Designing a nanobody against a bacterial DUF2750 domain-containing protein

Target, the DUF2750 domain-containing protein: MTKLTADIKANSELFVEETKDTQQVWGLCNEEGDWLSVDSSEFEESEVMPFWSNEADAAVHCVDEWAEFSAVMIPLDVFVEDWMITLAEDGVLVGLNWTAQLEGSEVEPSDVAKMYL

Starting nanobody: QVQLVESGGGLVQAGGSLRLSCAASGFTSRLSTDAWFRRAPGKEREFVAAIEILYGRTYYTDSVKGRFTISRDHAKNTVSLQMNSLRPEDTAVYYCARKRRPYGRLVAENFDYWGQGTRVTVSA

Here is the predicted structure of the unmutated complex.
Amino acid sequence: MTKLTADIKANSELFVEETKDTQQVWGLCNEEGDWLSVDSSEFEESEVMPFWSNEADAAVHCVDEWAEFSAVMIPLDVFVEDWMITLAEDGVLVGLNWTAQLEGSEVEPSDVAKMYL
Amino acid sequence: QVQLVESGGGLVQAGGSLRLSCAASGFTSRLSTDAWFRRAPGKEREFVAAIEILYGRTYYTDSVKGRFTISRDHAKNTVSLQMNSLRPEDTAVYYCARKRRPYGRLVAENFDYWGQGTRVTVSA
Repeated sequence: MTKLTADIKANSELFVEETKDTQQVWGLCNEEGDWLSVDSSEFEESEVMPFWSNEADAAVHCVDEWAEFSAVMIPLDVFVEDWMITLAEDGVLVGLNWTAQLEGSEVEPSDVAKMYL
Repeated sequence: QVQLVESGGGLVQAGGSLRLSCAASGFTSRLSTDAWFRRAPGKEREFVAAIEILYGRTYYTDSVKGRFTISRDHAKNTVSLQMNSLRPEDTAVYYCARKRRPYGRLVAENFDYWGQGTRVTVSA
């Protein structure tokens, strides 16, 4: 049973809490090595790449038009040190623990990295 | 500055084998992906195989699955392509390439660094 709720702020806080415990972050990646991103709902011309703090919460999205994707683990140190820098360079936002309805925060990579200081 | 240098090309009979090697110099990001592309006469470059530097996951175009194996020697910063059961349609110039970011499709426009190519000719 998922711990994600309609409380977007709580879901973002859960992301940090669970990843610190497990040292794992989960994103959606297909068989061609492409990682899923979507258009930002908050910022025109911006893309958002969503991530989850546990595998099951990511995997529920791998249906219908996203059936080609699977939940893939990223070590937390790689997420913070390498991914956040790369996404920031490309102007890509980060989604944290989006619900099954794809509702959730869109955060600057630098702000995500600060959550682990 | 990343530089990529291919070697190992040559002439081989159909059914034979060749091993291509790509020596990389310069800084290597943990998120990069190394790949082989090829260009047959009169055709566009096409993806052949890729390997992720950190995760080690491998990807192959359908026509080479089961015949080609991509591998990486992290200590020597080299990537290799073992090509078995070669066919005349494998004749091409083979290019080593590196994609800097961990996302984006495995298509030529997403690769940032390219070698000069090594020619492989497979005779009937």

The target site combines helices, strands and a loop. Its acidic residues include Glu31, Glu32, Asp34, Asp77, Glu81, Asp82 and Asp90, while Trp35, Met49, Val72, Trp83 and Leu87 supply hydrophobic surface. Numbering is sequential along each chain, and mutations always refer to the nanobody, whose binding loops are CDR1, CDR2 and CDR3. All structures and binding outcomes here are computational estimates, not measurements.

Problem 1. How does Leu31Arg + Gly104Leu, in CDR1 and CDR3, compare with the start?

Solution. Predicted affinity decreases sharply, and no reliable pose emerges. Leu31 originally rests against target Asp82 and Trp83, and the Gly104 backbone hydrogen-bonds to target Asp34. Arginine may fit poorly, or leucine may crowd that backbone contact.

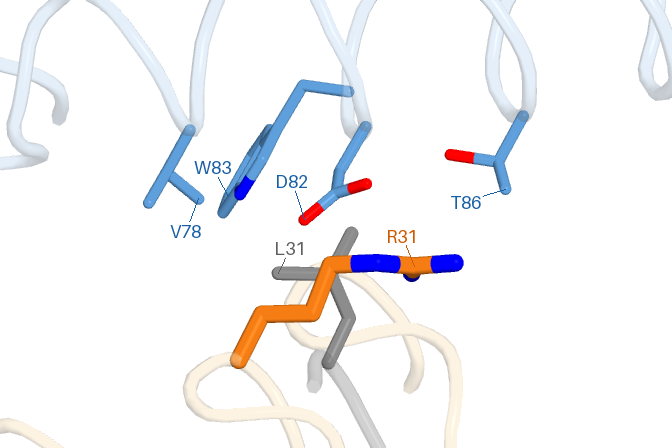
Leu31Arg near target Asp82 and Trp83, with the old side chain gray, the new one orange and target residues blue. These views use one predicted model apiece and draw its polar contacts as dashes; the text counts only contacts that most of the models share.

Problem 2. What does Tyr55Arg do in CDR2?

Solution. The design ranks far below the start. Tyr55 lies against target Pro75, and a flexible, charged chain probably replaces its ring poorly on this nonpolar surface. The arginine's own contacts are uncertain.

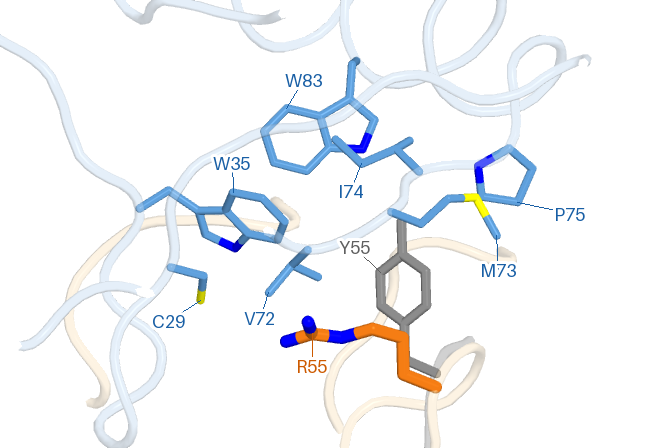
Tyr55Arg near target Trp35, Val72 and Pro75.

Problem 3. What follows from Tyr59Ala, also in CDR2?

Solution. Predicted affinity decreases, and the pose becomes uncertain. Tyr59 covers the target loop at Glu31, Glu32 and Gly33, which alanine is probably too short to reach.

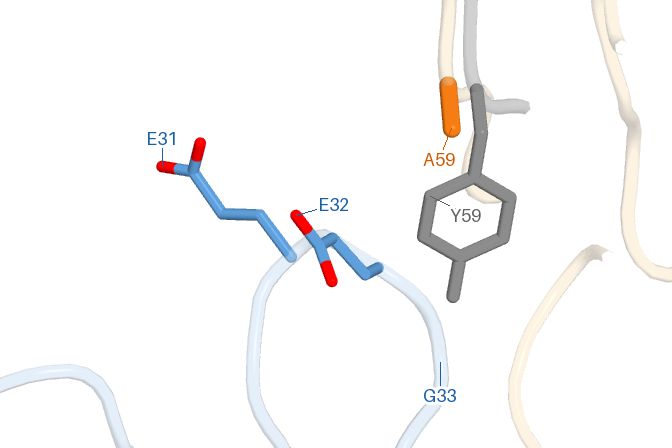
Tyr59Ala beside target Glu31, Glu32 and Gly33.

Problem 4. How does Tyr59His + Arg100His + Gly104His + Leu106Asn fare?

Solution. It ranks lower than the start, without a dependable pose. Besides altering the Tyr59 and Gly104 contacts, it replaces CDR3's Arg100, which forms a salt bridge with target Glu89, and Leu106, which touches target Glu32. No single mutation can be blamed.

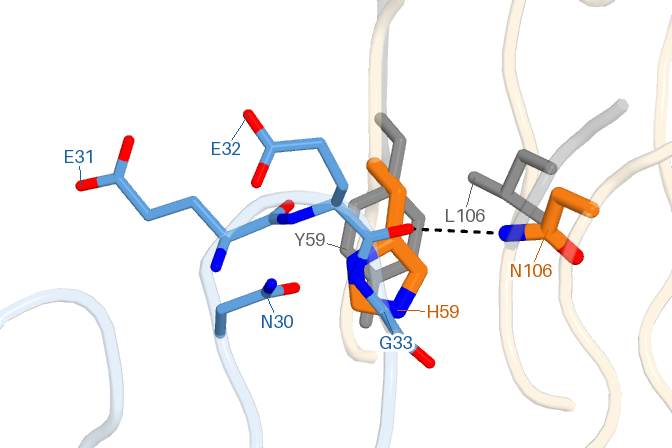
Tyr59His + Leu106Asn near target Glu31, Glu32 and Gly33.

Problem 5. What happens with Tyr55Leu + Pro102Ala?

Solution. There is a large decrease in predicted affinity, and the new contacts are unresolved. In the starting CDR3, Pro102 meets target Trp83 and its backbone hydrogen-bonds to target Trp35. Losing either proline's rigidity or the Tyr55 ring could be responsible.

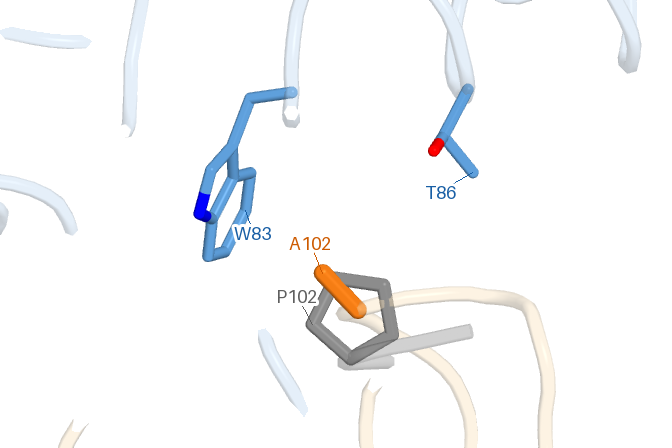
Pro102Ala near target Trp83 and Thr86.

Problem 6. Where does Arg57Leu + Tyr59Thr + Arg100Lys + Arg101Lys rank?

Solution. It ranks lower than the start and cannot be placed reliably. CDR2's Arg57 only grazes the target, whereas Arg100 and Arg101 pair with target Glu89 and Asp90, respectively. Lysine keeps the charge but changes reach and hydrogen-bond geometry, although losing Tyr59 might be explanation enough.

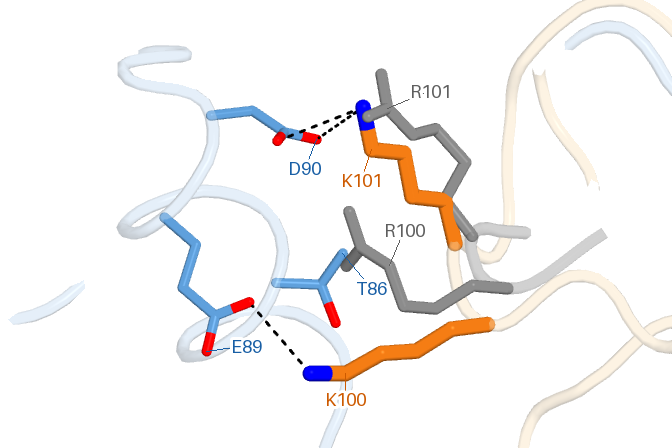
Arg100Lys + Arg101Lys near target Glu89 and Asp90.

Problem 7. What is the effect of Tyr103Ala + Gly104Ser in CDR3?

Solution. Predicted affinity decreases greatly, leaving no trustworthy pose. Tyr103 nestles among target Trp35, Met49, Thr86 and Leu87 and hydrogen-bonds to target Asp90. Alanine would likely leave that space empty, and serine may restrict the neighboring backbone.

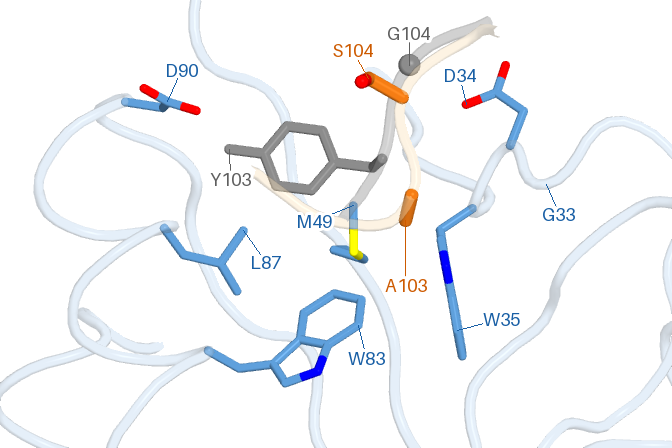
Tyr103Ala + Gly104Ser, laid onto the earlier pose, near target Asp34, Trp35, Met49 and Asp90.

Problem 8. How does Tyr55Phe + Arg101Ile compare?

Solution. This design ranks far lower than the start, with an uncertain pose. Phenylalanine keeps the ring but lacks the hydroxyl, and isoleucine cannot form a salt bridge with target Asp90. Either loss may matter.

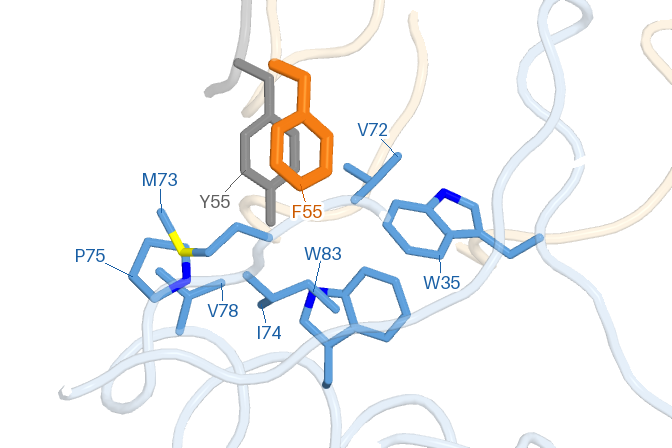
Tyr55Phe near target Trp35, Val72, Met73 and Pro75.

Problem 9. What does Leu31His do in CDR1?

Solution. Predicted affinity increases, making this the best design so far. Histidine keeps leucine's contacts with target Asp82 and Trp83 and adds a hydrogen bond to target Thr86. A compact polar ring seems to suit this partly polar spot. Elsewhere, the binder's Tyr55 shifts from target Pro75 to Trp35 and Val72.

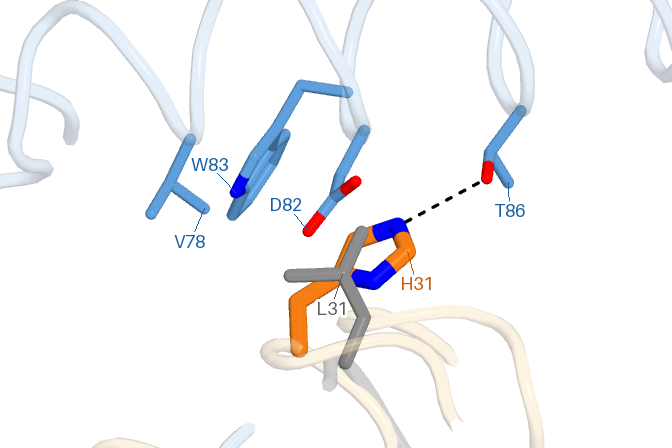
Leu31His near target Asp82, Trp83 and Thr86.

Problem 10. With His31 carried forward, what does Glu52Asp + Arg105Lys do?

Solution. The design ranks higher, and both mutations are kept. In CDR3, Arg105 only brushes target Asp34, whereas lysine lies against it and forms a salt bridge. In CDR2, position 52 goes from grazing target Gly33 to having no steady contact. The new charge pair is a plausible cause, though it is not tested alone. Meanwhile, Arg57 and Tyr103 gain hydrogen bonds to the target backbone, His31 loses its bond to target Thr86, and Arg30 loses its salt bridge with target Asp82.

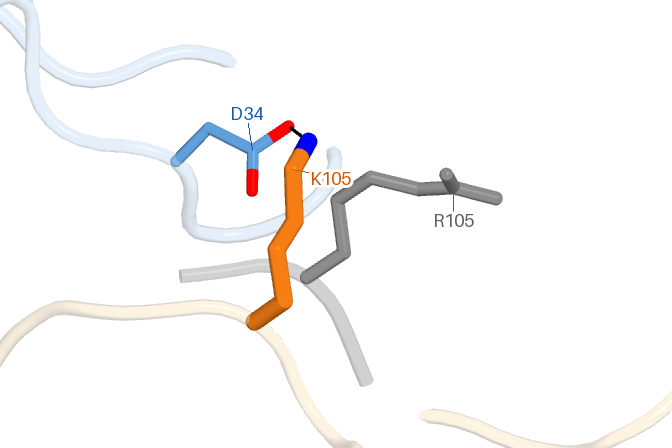
Arg105Lys beside target Asp34.

Problem 11. How does adding Arg30Leu + Leu54Thr + Arg100Ile + Tyr103Arg turn out?

Solution. Predicted affinity decreases steeply, and no clear pose remains. The salt bridges from Arg30 to target Asp77 and from Arg100 to target Glu89 can no longer form, and a charged chain replaces Tyr103 in largely hydrophobic surroundings. Leu54, which only skims target Pro75, seems a less likely cause.

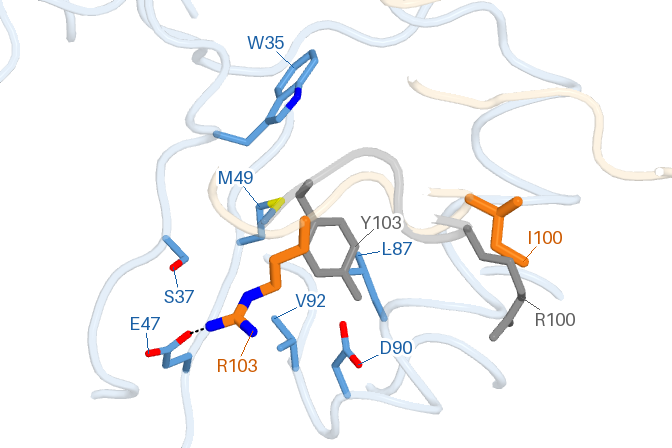
Arg100Ile + Tyr103Arg with target Trp35, Met49, Leu87 and Asp90.

Problem 12. What about Arg57Gly + Arg100Lys + Arg101Leu + Tyr103Arg?

Solution. It ranks far below the best design so far, and its contacts are uncertain. Arg57 had hydrogen-bonded to the backbone of target Asn30 and Glu31, while Arg101 paired with target Glu89 and Asp90. Glycine and leucine offer no such polar side chains, and the ring at 103 is again missing. Any of these losses may contribute.

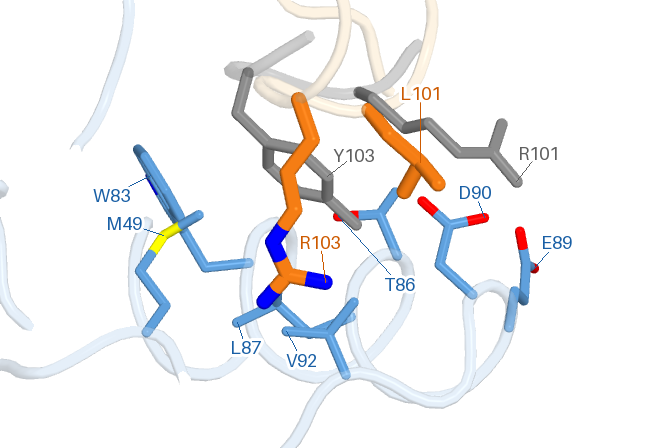
Arg101Leu + Tyr103Arg, laid onto the earlier pose, near target Met49, Trp83, Glu89 and Asp90.

Problem 13. Where does Ser29Val + Arg57Gly + Arg101Pro + Tyr103Phe rank?

Solution. It ranks much lower, with no settled pose. Ser29 has only a marginal contact with target Asp82. Phenylalanine preserves the ring at 103, but neither its side chain nor that of Pro101 can bond to target Asp90. Those losses, along with removing Arg57, may explain the result.

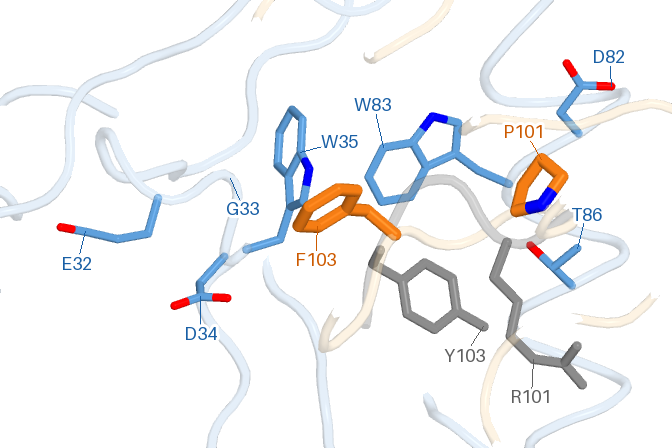
Arg101Pro + Tyr103Phe, laid onto the earlier pose, with target Trp35, Trp83 and Thr86.

Problem 14. What results from Ser32Asp + Arg100Pro + Pro102Ala + Tyr103Trp?

Solution. Predicted affinity increases, and all four mutations carry forward. Like the tyrosine, Trp103 sits against target Trp35, Met49, Trp83, Thr86 and Leu87 and hydrogen-bonds to Asp90, and its larger ring may fill the space better. Ala102 touches target Trp35 and Trp83, where proline touched Trp83 and Thr86. Pro100 gives up the salt bridge with target Glu89, and position 32 has no steady contact before or after.

In CDR1, Arg30 regains its salt bridge with target Asp82, and His31 hydrogen-bonds to target Thr86 and the Asp82 backbone. No mutation earns the credit alone, but tolerance of Ala102 here points toward Tyr55Leu as the trouble in design 5.

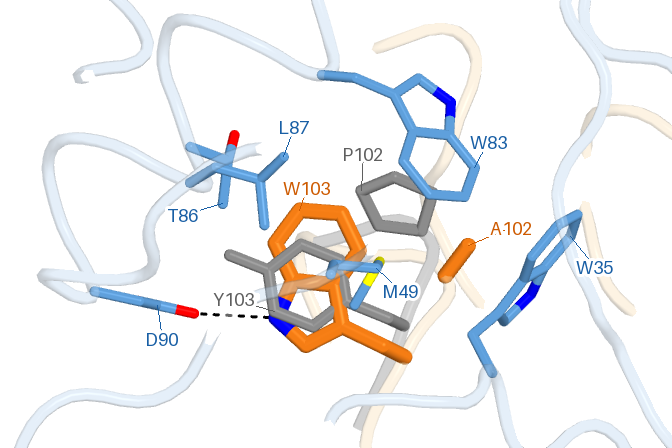
Pro102Ala + Tyr103Trp among target Trp35, Met49, Trp83, Leu87 and Asp90.

Problem 15. How does Tyr55Ile + Arg101His affect this design?

Solution. A large decrease in predicted affinity follows, and the pose is unreliable. Tyr55 had rested on target Trp35 and Val72 and hydrogen-bonded to the Met73 backbone, but isoleucine has neither ring nor hydroxyl. Histidine, shorter and mostly neutral, probably cannot maintain Arg101's salt bridge with target Asp90.

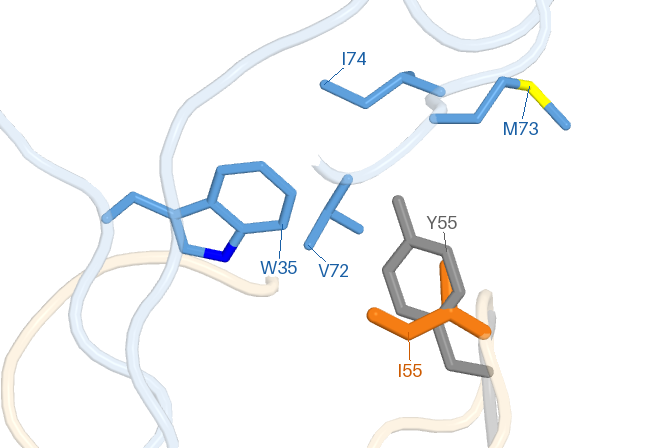
Tyr55Ile near target Trp35, Val72 and Met73.

The best design overall is design 14, which ranks far higher than the start. It carries Leu31His + Ser32Asp + Glu52Asp + Arg100Pro + Pro102Ala + Tyr103Trp + Arg105Lys.

Final nanobody: QVQLVESGGGLVQAGGSLRLSCAASGFTSRHDTDAWFRRAPGKEREFVAAIDILYGRTYYTDSVKGRFTISRDHAKNTVSLQMNSLRPEDTAVYYCARKPRAWGKLVAENFDYWGQGTRVTVSA

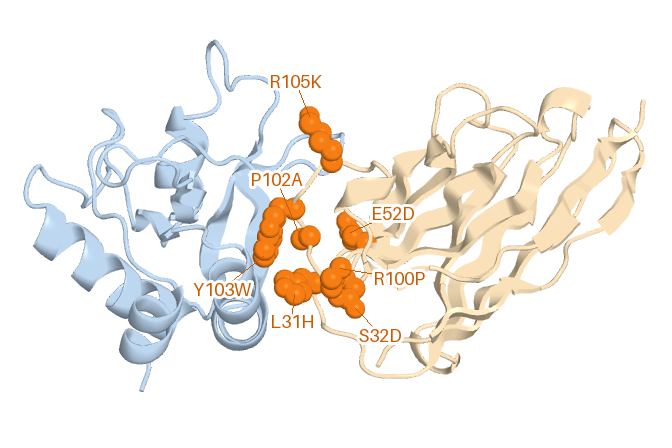
The final complex, with the target pale blue, the nanobody pale orange and side chains that differ from the start as orange spheres.

The predictions favor a binder that sets aromatic rings on this target's hydrophobic surface and positive charges beside its acids. Binder position 103 suits a large ring that can also donate a hydrogen bond to target Asp90, as tryptophan does. Single mutations support histidine at 31, beside target Asp82, Trp83 and Thr86, and keeping tyrosine at 55 and 59. Evidence for the charges comes from combined mutations: Arg30 faces target Asp77, Glu81 and Asp82, Arg101 faces target Asp90, and Lys105 faces target Asp34. The binder's Arg100 and Pro102 are replaceable, at least in the final combination. The predictions disfavor replacing Tyr55, Tyr59 or Arg101, and placing a small or charged side chain at 103, since every design that does so ranks lower.